The target is the CS domain of human cytochrome b5 reductase 4.

Target sequence: PSYPSYDWFQTDSLVTIAIYTKQKDINLDSIIVDHQNDSFRAETIIKDCLYLIHIGLSHEVQEDFSVRVVESVGKIEIVLQKKENTSWDFLG

Starting minibinder sequence: FAHLSLEEQLKVIAEDPNLSKEVRETAQKYRNVPKSDELARVLAASDLLDELRIFAAKNPKYKAYVEAHMRNMAGYRRHH

Predicted complex (target, then binder):
């Protein structure tokens, strides 16, 4: 599997994880996002290569999330809702 | 720049003639997003950072200038 680089940033209620695949053929329907026990897992397959991110989150998030693909940048963005509106010192 | 509020920072970027039309328009779109729509504001911030990175890649002479703005923009945290 490939382990892409990522950035994150936050607002009062949201945490955004930006995953950089360096691939422009990202199919939104192939992206699987899962979080469990304060963890975040995202995976997708692009050109028969598995891309994987698995992060232990520093704080809890709610079940709802959003995903978008920015093909021009090769980026997958996942926006998580904080369970408590506190500032995170680190992602995980 | 770093001492300015986010709204003031966005005005500086939207009105900077050294930056591309795409960057300036993206900053202006971010300024127009209501503060009450948190998801839309997050996505607008991400769009602006994308345009800034694209501009810096295409214009090496402005790379240090653009990266300083990205680093000092309010609310941004970077994972290494």

All structures and outcomes here are predictions from a structural model, plausible but not verified by experiment.

## Trial 1: E38N

The substitution E38N leaves predicted affinity about the same. The binder's Glu38, on helix 3, hydrogen-bonds to target Ser13, whereas the shorter Asn38 only grazes Ser13 and Leu14. The binder shifts, and its C-terminal loop trades packing on target Trp8 for contacts with Phe9, Gln10 and Thr11, which may offset the lost bond. The starting design remains the baseline.

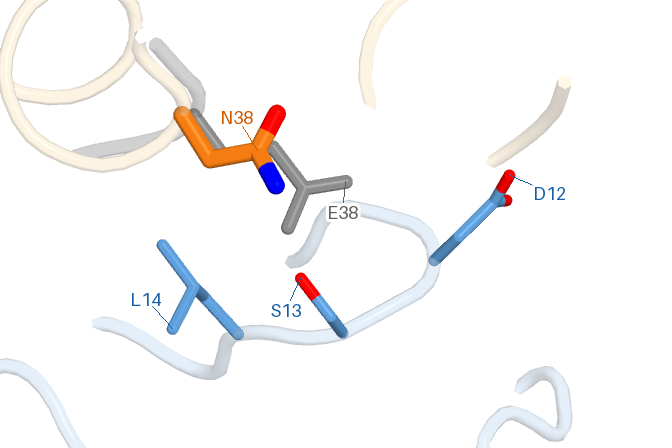
E38N beside target Asp12, Ser13 and Leu14, with the old side chain in gray, the new one in orange and target residues in blue. Throughout, dashed lines are the polar contacts of just the one model drawn; the discussion ignores those that don't recur across predictions.

## Trial 2: V42N

V42N, also on helix 3, performs on a par with the baseline in silico. Val42 rests against target Phe9, while Asn42 lies against target Leu14 and hydrogen-bonds to Thr16. Meanwhile, the binder's Leu39 and Leu43 lose their hold on target Val79 and Arg68, respectively. Gains and losses seem to cancel, and valine stays.

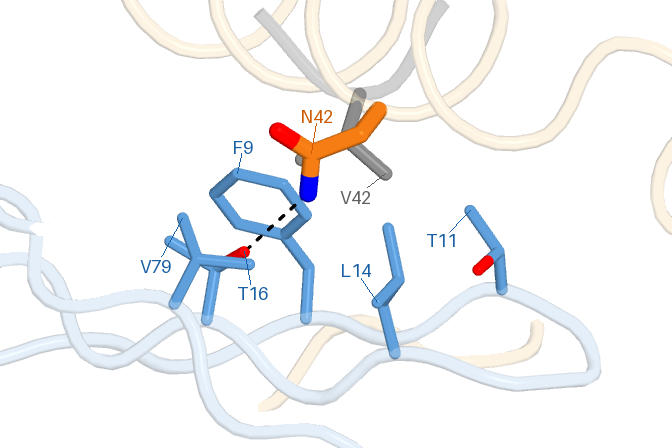
V42N among target Phe9, Thr11, Leu14, Thr16 and Val79.

## Trial 3: L43F and G75F

With L43F and G75F together, predicted binding is slightly stronger. On helix 3, Phe43 keeps leucine's packing and backbone hydrogen bond with target Arg68 and also reaches Val79. In the binder's C-terminal loop, Phe75 settles against target Phe9, where glycine had no lasting contact. Either ring could help by burying hydrophobic surface, and both enter the baseline.

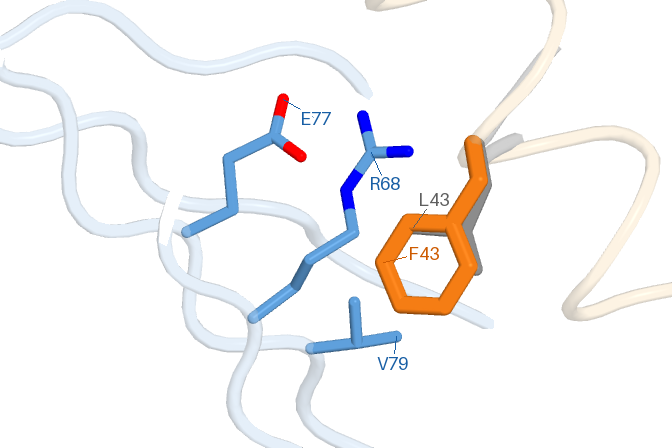
L43F with target Arg68, Glu77 and Val79.

## Trial 4: A74K

A74K outperforms the baseline in silico by a wide margin. Ala74, on helix 4, has no stable contact with the target, but the longer lysine lies against target Gln10. The binder repositions: its Met73 meets target Phe9, its Phe75 meets target Asp7, and its Tyr76 forms a backbone-to-backbone hydrogen bond with target Trp8. Although helix 3 gives up some packing, the gain plausibly comes from this closer engagement of the target strand. Lys74 is carried forward.

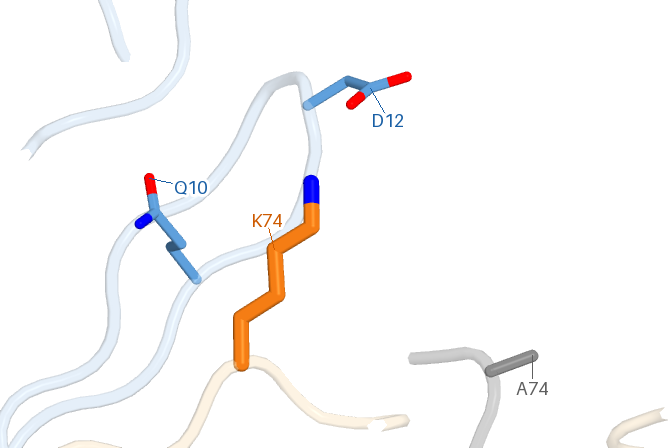
A74K near target Gln10 and Asp12, with the old binder laid onto the new pose.

## Trial 5: D50Y

Predicted affinity is lower with D50Y. On helix 3, Asp50 touches target Val73 and forms a salt bridge with target Lys75. Tyrosine preserves the packing but has no charge to offer the lysine. New contacts elsewhere apparently cannot make up for losing that bridge and the binder's Phe43 backbone bond to target Arg68, so Asp50 stays.

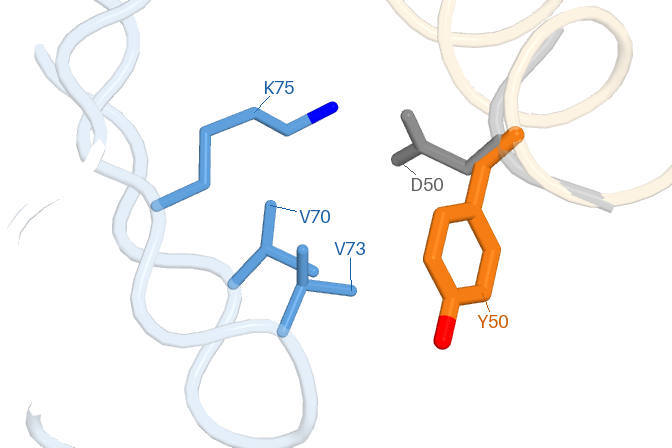
D50Y beside target Val70, Val73 and Lys75.

## Trial 6: Q9F, L19V and K58Q

The combination of Q9F, L19V and K58Q is far inferior by the score and is dropped. These binder positions lie on helix 1, a loop and helix 3, and none contacts the target consistently before or after. Elsewhere, the binder's Glu38 gains contacts, while its Met73 and Lys74 lose their packing on target Phe9 and Gln10. An indirect effect on the fold is possible, but the contacts do not identify a cause.

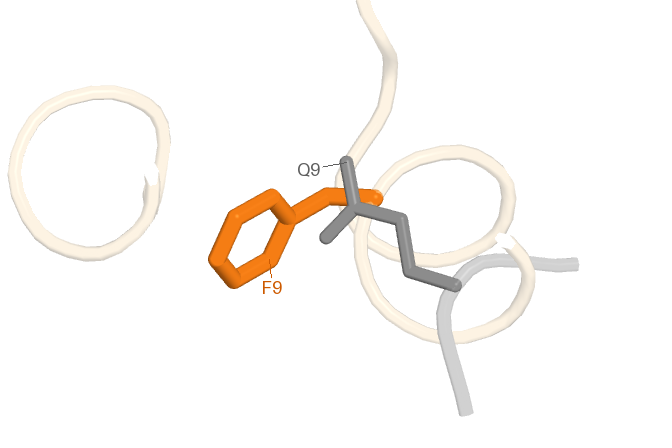
Q9F, with no target residue close enough to be drawn.

## Trial 7: F43L

Restoring leucine with F43L leaves predicted binding essentially unchanged. Leu43 retains both interactions with target Arg68 but no longer reaches Val79. The ring thus looks dispensable, hinting that G75F supplied the small gain in trial 3, although the baseline has since changed. Phe43 is retained.

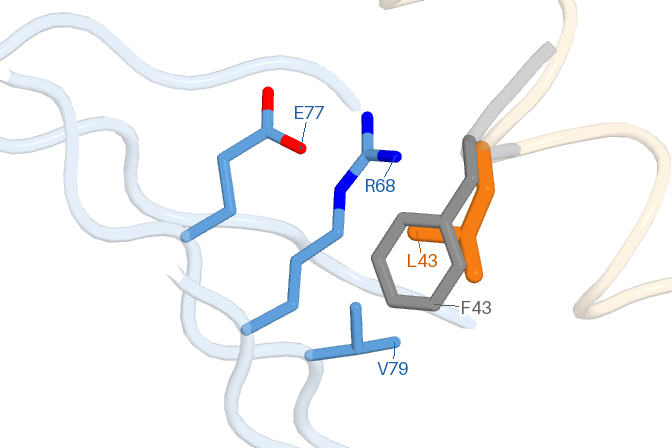
F43L with target Arg68, Glu77 and Val79.

## Trial 8: Y30F, V42Y and Y76L

When Y30F, V42Y and Y76L are made together, the modelled interface improves. Where Val42 leans only on target Phe9, Tyr42 spreads across Phe9, Thr16, Glu77 and Val79 and hydrogen-bonds to Glu77. A broad ring with a polar tip seems well suited to this mixed surface.

The pose shifts, and the backbone pairing of binder position 76 moves from target Trp8 to Gln10, with the packing on Trp8 lost. Position 30, on helix 2, has no stable target contact either way. Tyr42 is an appealing explanation, but its effect is not isolated. All three substitutions join the baseline.

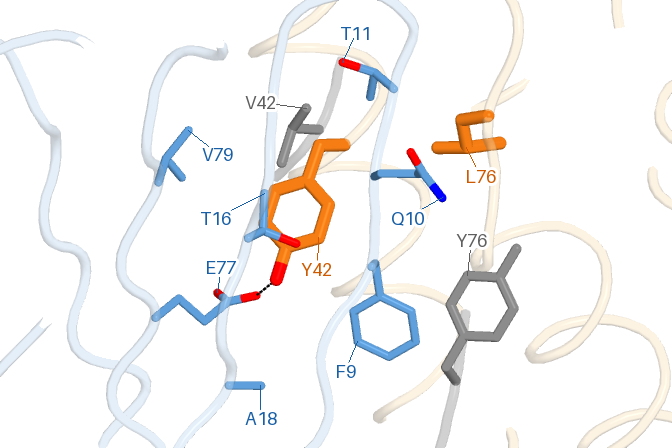
V42Y and Y76L with target residues including Phe9, Gln10, Thr16, Glu77 and Val79.

## Trial 9: L39I, Y42M and M70R

A design carrying L39I, Y42M and M70R underperforms in silico. On helix 3, Leu39 sits against target Leu14 and Val79, while Ile39 only brushes Leu14 and Ser66. Met42 covers target Phe9, Gln10 and Thr16 but misses Glu77 and Val79. On helix 4, Arg70 exchanges methionine's packing on target Phe9 for a salt bridge to Asp7, while the binder's Arg53 loses its own bridge to that residue. Thinner packing may explain the decline, and the baseline stands.

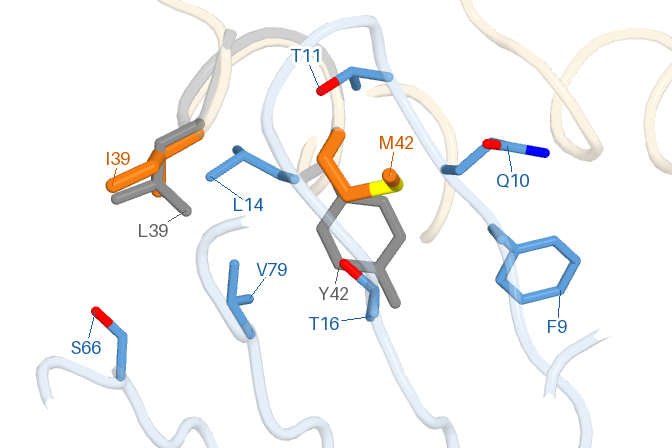
Y42M and L39I with target residues including Phe9, Leu14, Thr16, Ser66 and Val79.

## Trial 10: V12I, Y42W and E67A

V12I, Y42W and E67A make predicted binding much weaker. Binder positions 12 and 67, on helices 1 and 4, have no lasting target contacts in either form. Trp42 lies along target Phe9, Gln10 and Thr11, abandoning tyrosine's contacts with Thr16, Glu77 and Val79 as the pose shifts. The bulkier ring may not fit the same site, though the other substitutions could also contribute. None is kept.

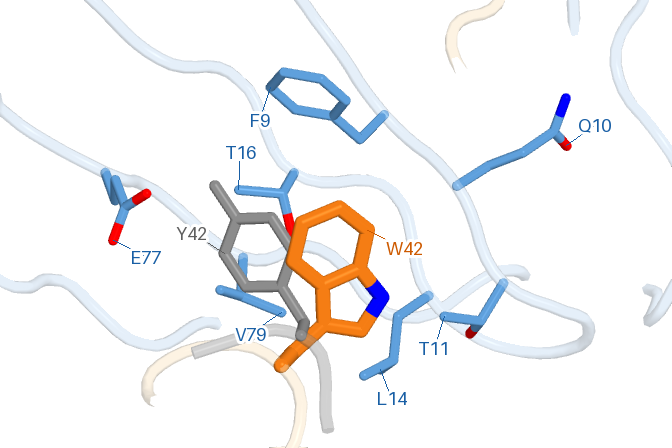
Y42W among target residues including Phe9, Gln10, Thr11, Thr16 and Glu77.

## Trial 11: L39I, Y42M and K74N

With L39I, Y42M and K74N, the modelled interface deteriorates sharply. Ile39 again makes only glancing contact, and Met42 again misses target Glu77 and Val79. In the baseline, Lys74 rests on target Phe9, hydrogen-bonds to the backbone of Trp8 and uses its own backbone to bond with Gln10. Asn74 keeps none of this, and the binder moves. The steeper fall than in trial 9 suggests that Lys74 matters, although the two designs also differ at position 70. The set is discarded.

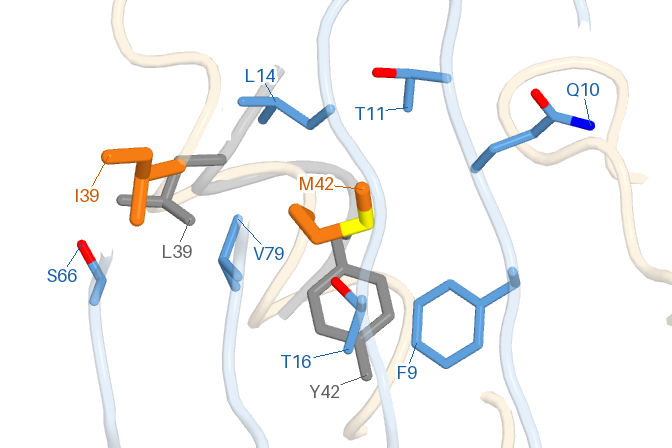
Y42M and L39I near target Phe9, Gln10, Thr11, Leu14, Thr16, Ser66 and Val79.

## Trial 12: E38T and L76I

The pair E38T and L76I is far inferior by the score and is not adopted. In the baseline, Glu38 hydrogen-bonds to target Thr11 and Ser13, and the binder's Leu76 pairs backbones with target Gln10. The variant cannot be placed reliably on the target, so there are no trustworthy new contacts to explain the result.

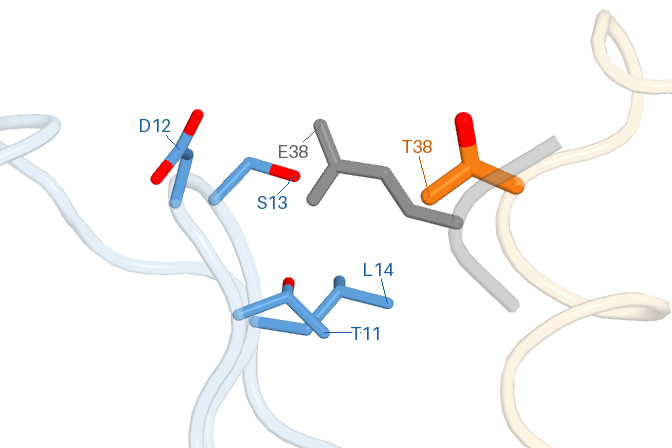
E38T with target Thr11, Asp12, Ser13 and Leu14.

## Trial 13: Y42V, M73F and K74V

After Y42V, M73F and K74V, predicted affinity is much lower. Val42 merely skims the surface that tyrosine covered. On helix 4, neither Phe73 nor Val74 maintains a target contact, and the pose shifts. All three original side chains pressed against target Phe9, so stripping that cluster is a likely cause, though their shares cannot be separated. The baseline is unchanged.

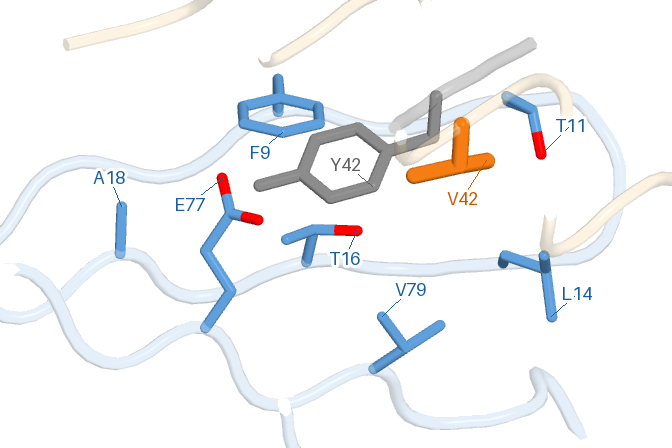
Y42V among target residues including Phe9, Thr16, Glu77 and Val79.

## Trial 14: F43R

F43R roughly ties with the baseline by the score. Arg43 still lies against target Arg68, despite their like charges, but lacks phenylalanine's contact with Val79. The binder's Tyr42 also loses its hydrogen bond to target Glu77, suggesting that this bond is not essential. Arginine's long aliphatic stem may provide enough packing at this tolerant position. Phe43 stays.

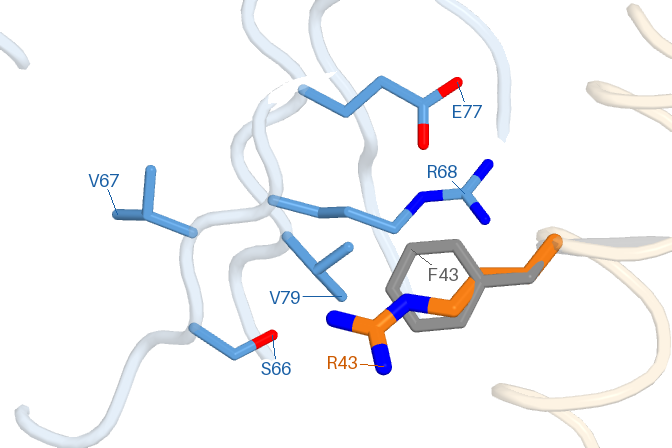
F43R beside target Ser66, Val67, Arg68, Glu77 and Val79.

## Trial 15: R77H

R77H underperforms badly in silico. In the binder's C-terminal loop, Arg77 only grazes target Asp12, and histidine is similarly loose against Trp8, Phe9 and Gln10. These local contacts explain little. The cost may come from the accompanying shift in pose, which separates the binder's Phe43, Arg53 and Met70 from target Val79, Tyr20 and Phe9, respectively. Arginine is kept.

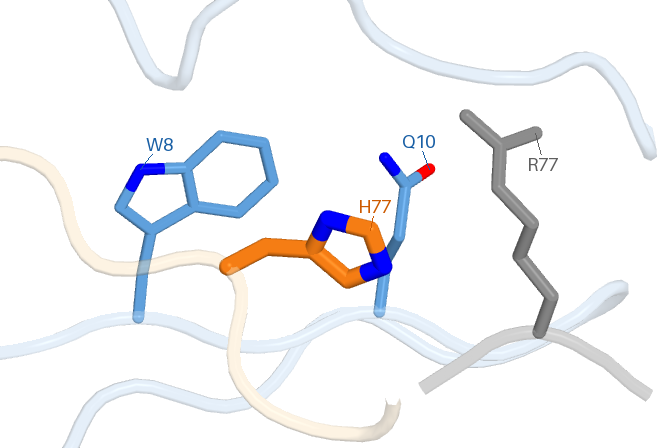
R77H near target Trp8 and Gln10, with the old binder laid onto the new pose.

## Trial 16: D47Y

Predicted binding is weaker with D47Y. Asp47, on helix 3, forms a salt bridge with target Arg68, which tyrosine replaces with packing and a hydrogen bond. The binder's Tyr42 also slips off target Val79. As at position 50, a neutral ring appears to be a poor exchange for a complementary charge, and aspartate remains.

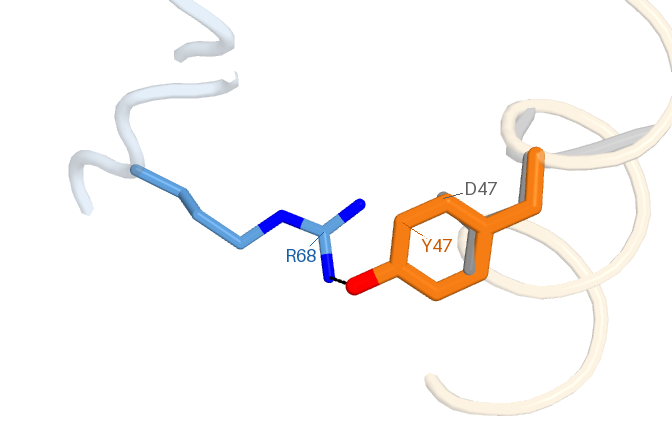
D47Y beside target Arg68.

## What the predictions favor

The best design overall comes from trial 8. It carries Y30F, V42Y, L43F, A74K, G75F and Y76L, far outperforms the starting design in silico, and has a confidently modelled interface.

Final sequence: FAHLSLEEQLKVIAEDPNLSKEVRETAQKFRNVPKSDELARYFAASDLLDELRIFAAKNPKYKAYVEAHMRNMKFLRRHH

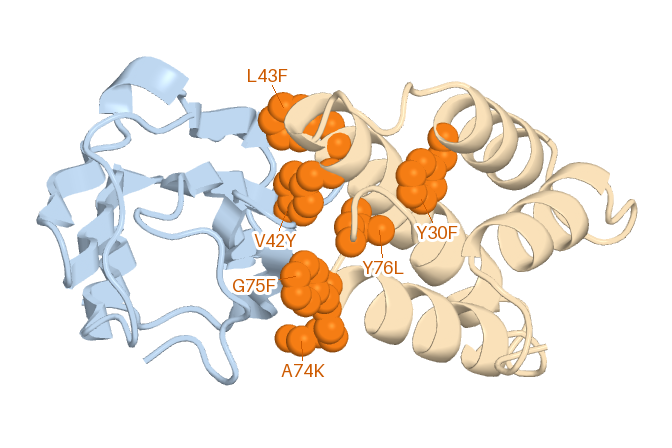
The whole final complex, with the target in pale blue, the binder in pale orange and side chains that differ from the start as orange spheres.

Along binder helix 3, the predictions favor broad packing beside well-placed charges. Tyrosine at position 42 spans target Phe9, Thr16, Glu77 and Val79, and leucine at 39 covers target Leu14 and Val79, though both preferences rest on combined substitutions. Aspartates at 47 and 50 pair with target Arg68 and Lys75. Position 43 is forgiving, accepting phenylalanine, leucine or arginine. The binder's Glu38, Ser46 and Arg53 add polar contacts, although asparagine is tolerated at 38 in the starting design and the other two are untested.

From helix 4 and the following loop, the predictions favor a close grip on the target strand around Trp8, Phe9 and Gln10. Lysine at binder position 74 has the clearest individual support. Methionines at 70 and 73 help enclose target Phe9, the binder's Phe75 lies over target Gln10 through Asp12 and Ser87, and its Leu76 supplies backbone pairing.

The changes to avoid, by these predictions, are trading either salt-bridging aspartate for tyrosine, putting histidine at binder position 77, and combinations that remove the binder's Tyr42 or Lys74. Positions with little or no target contact also deserve care, since changing them can greatly lower predicted affinity.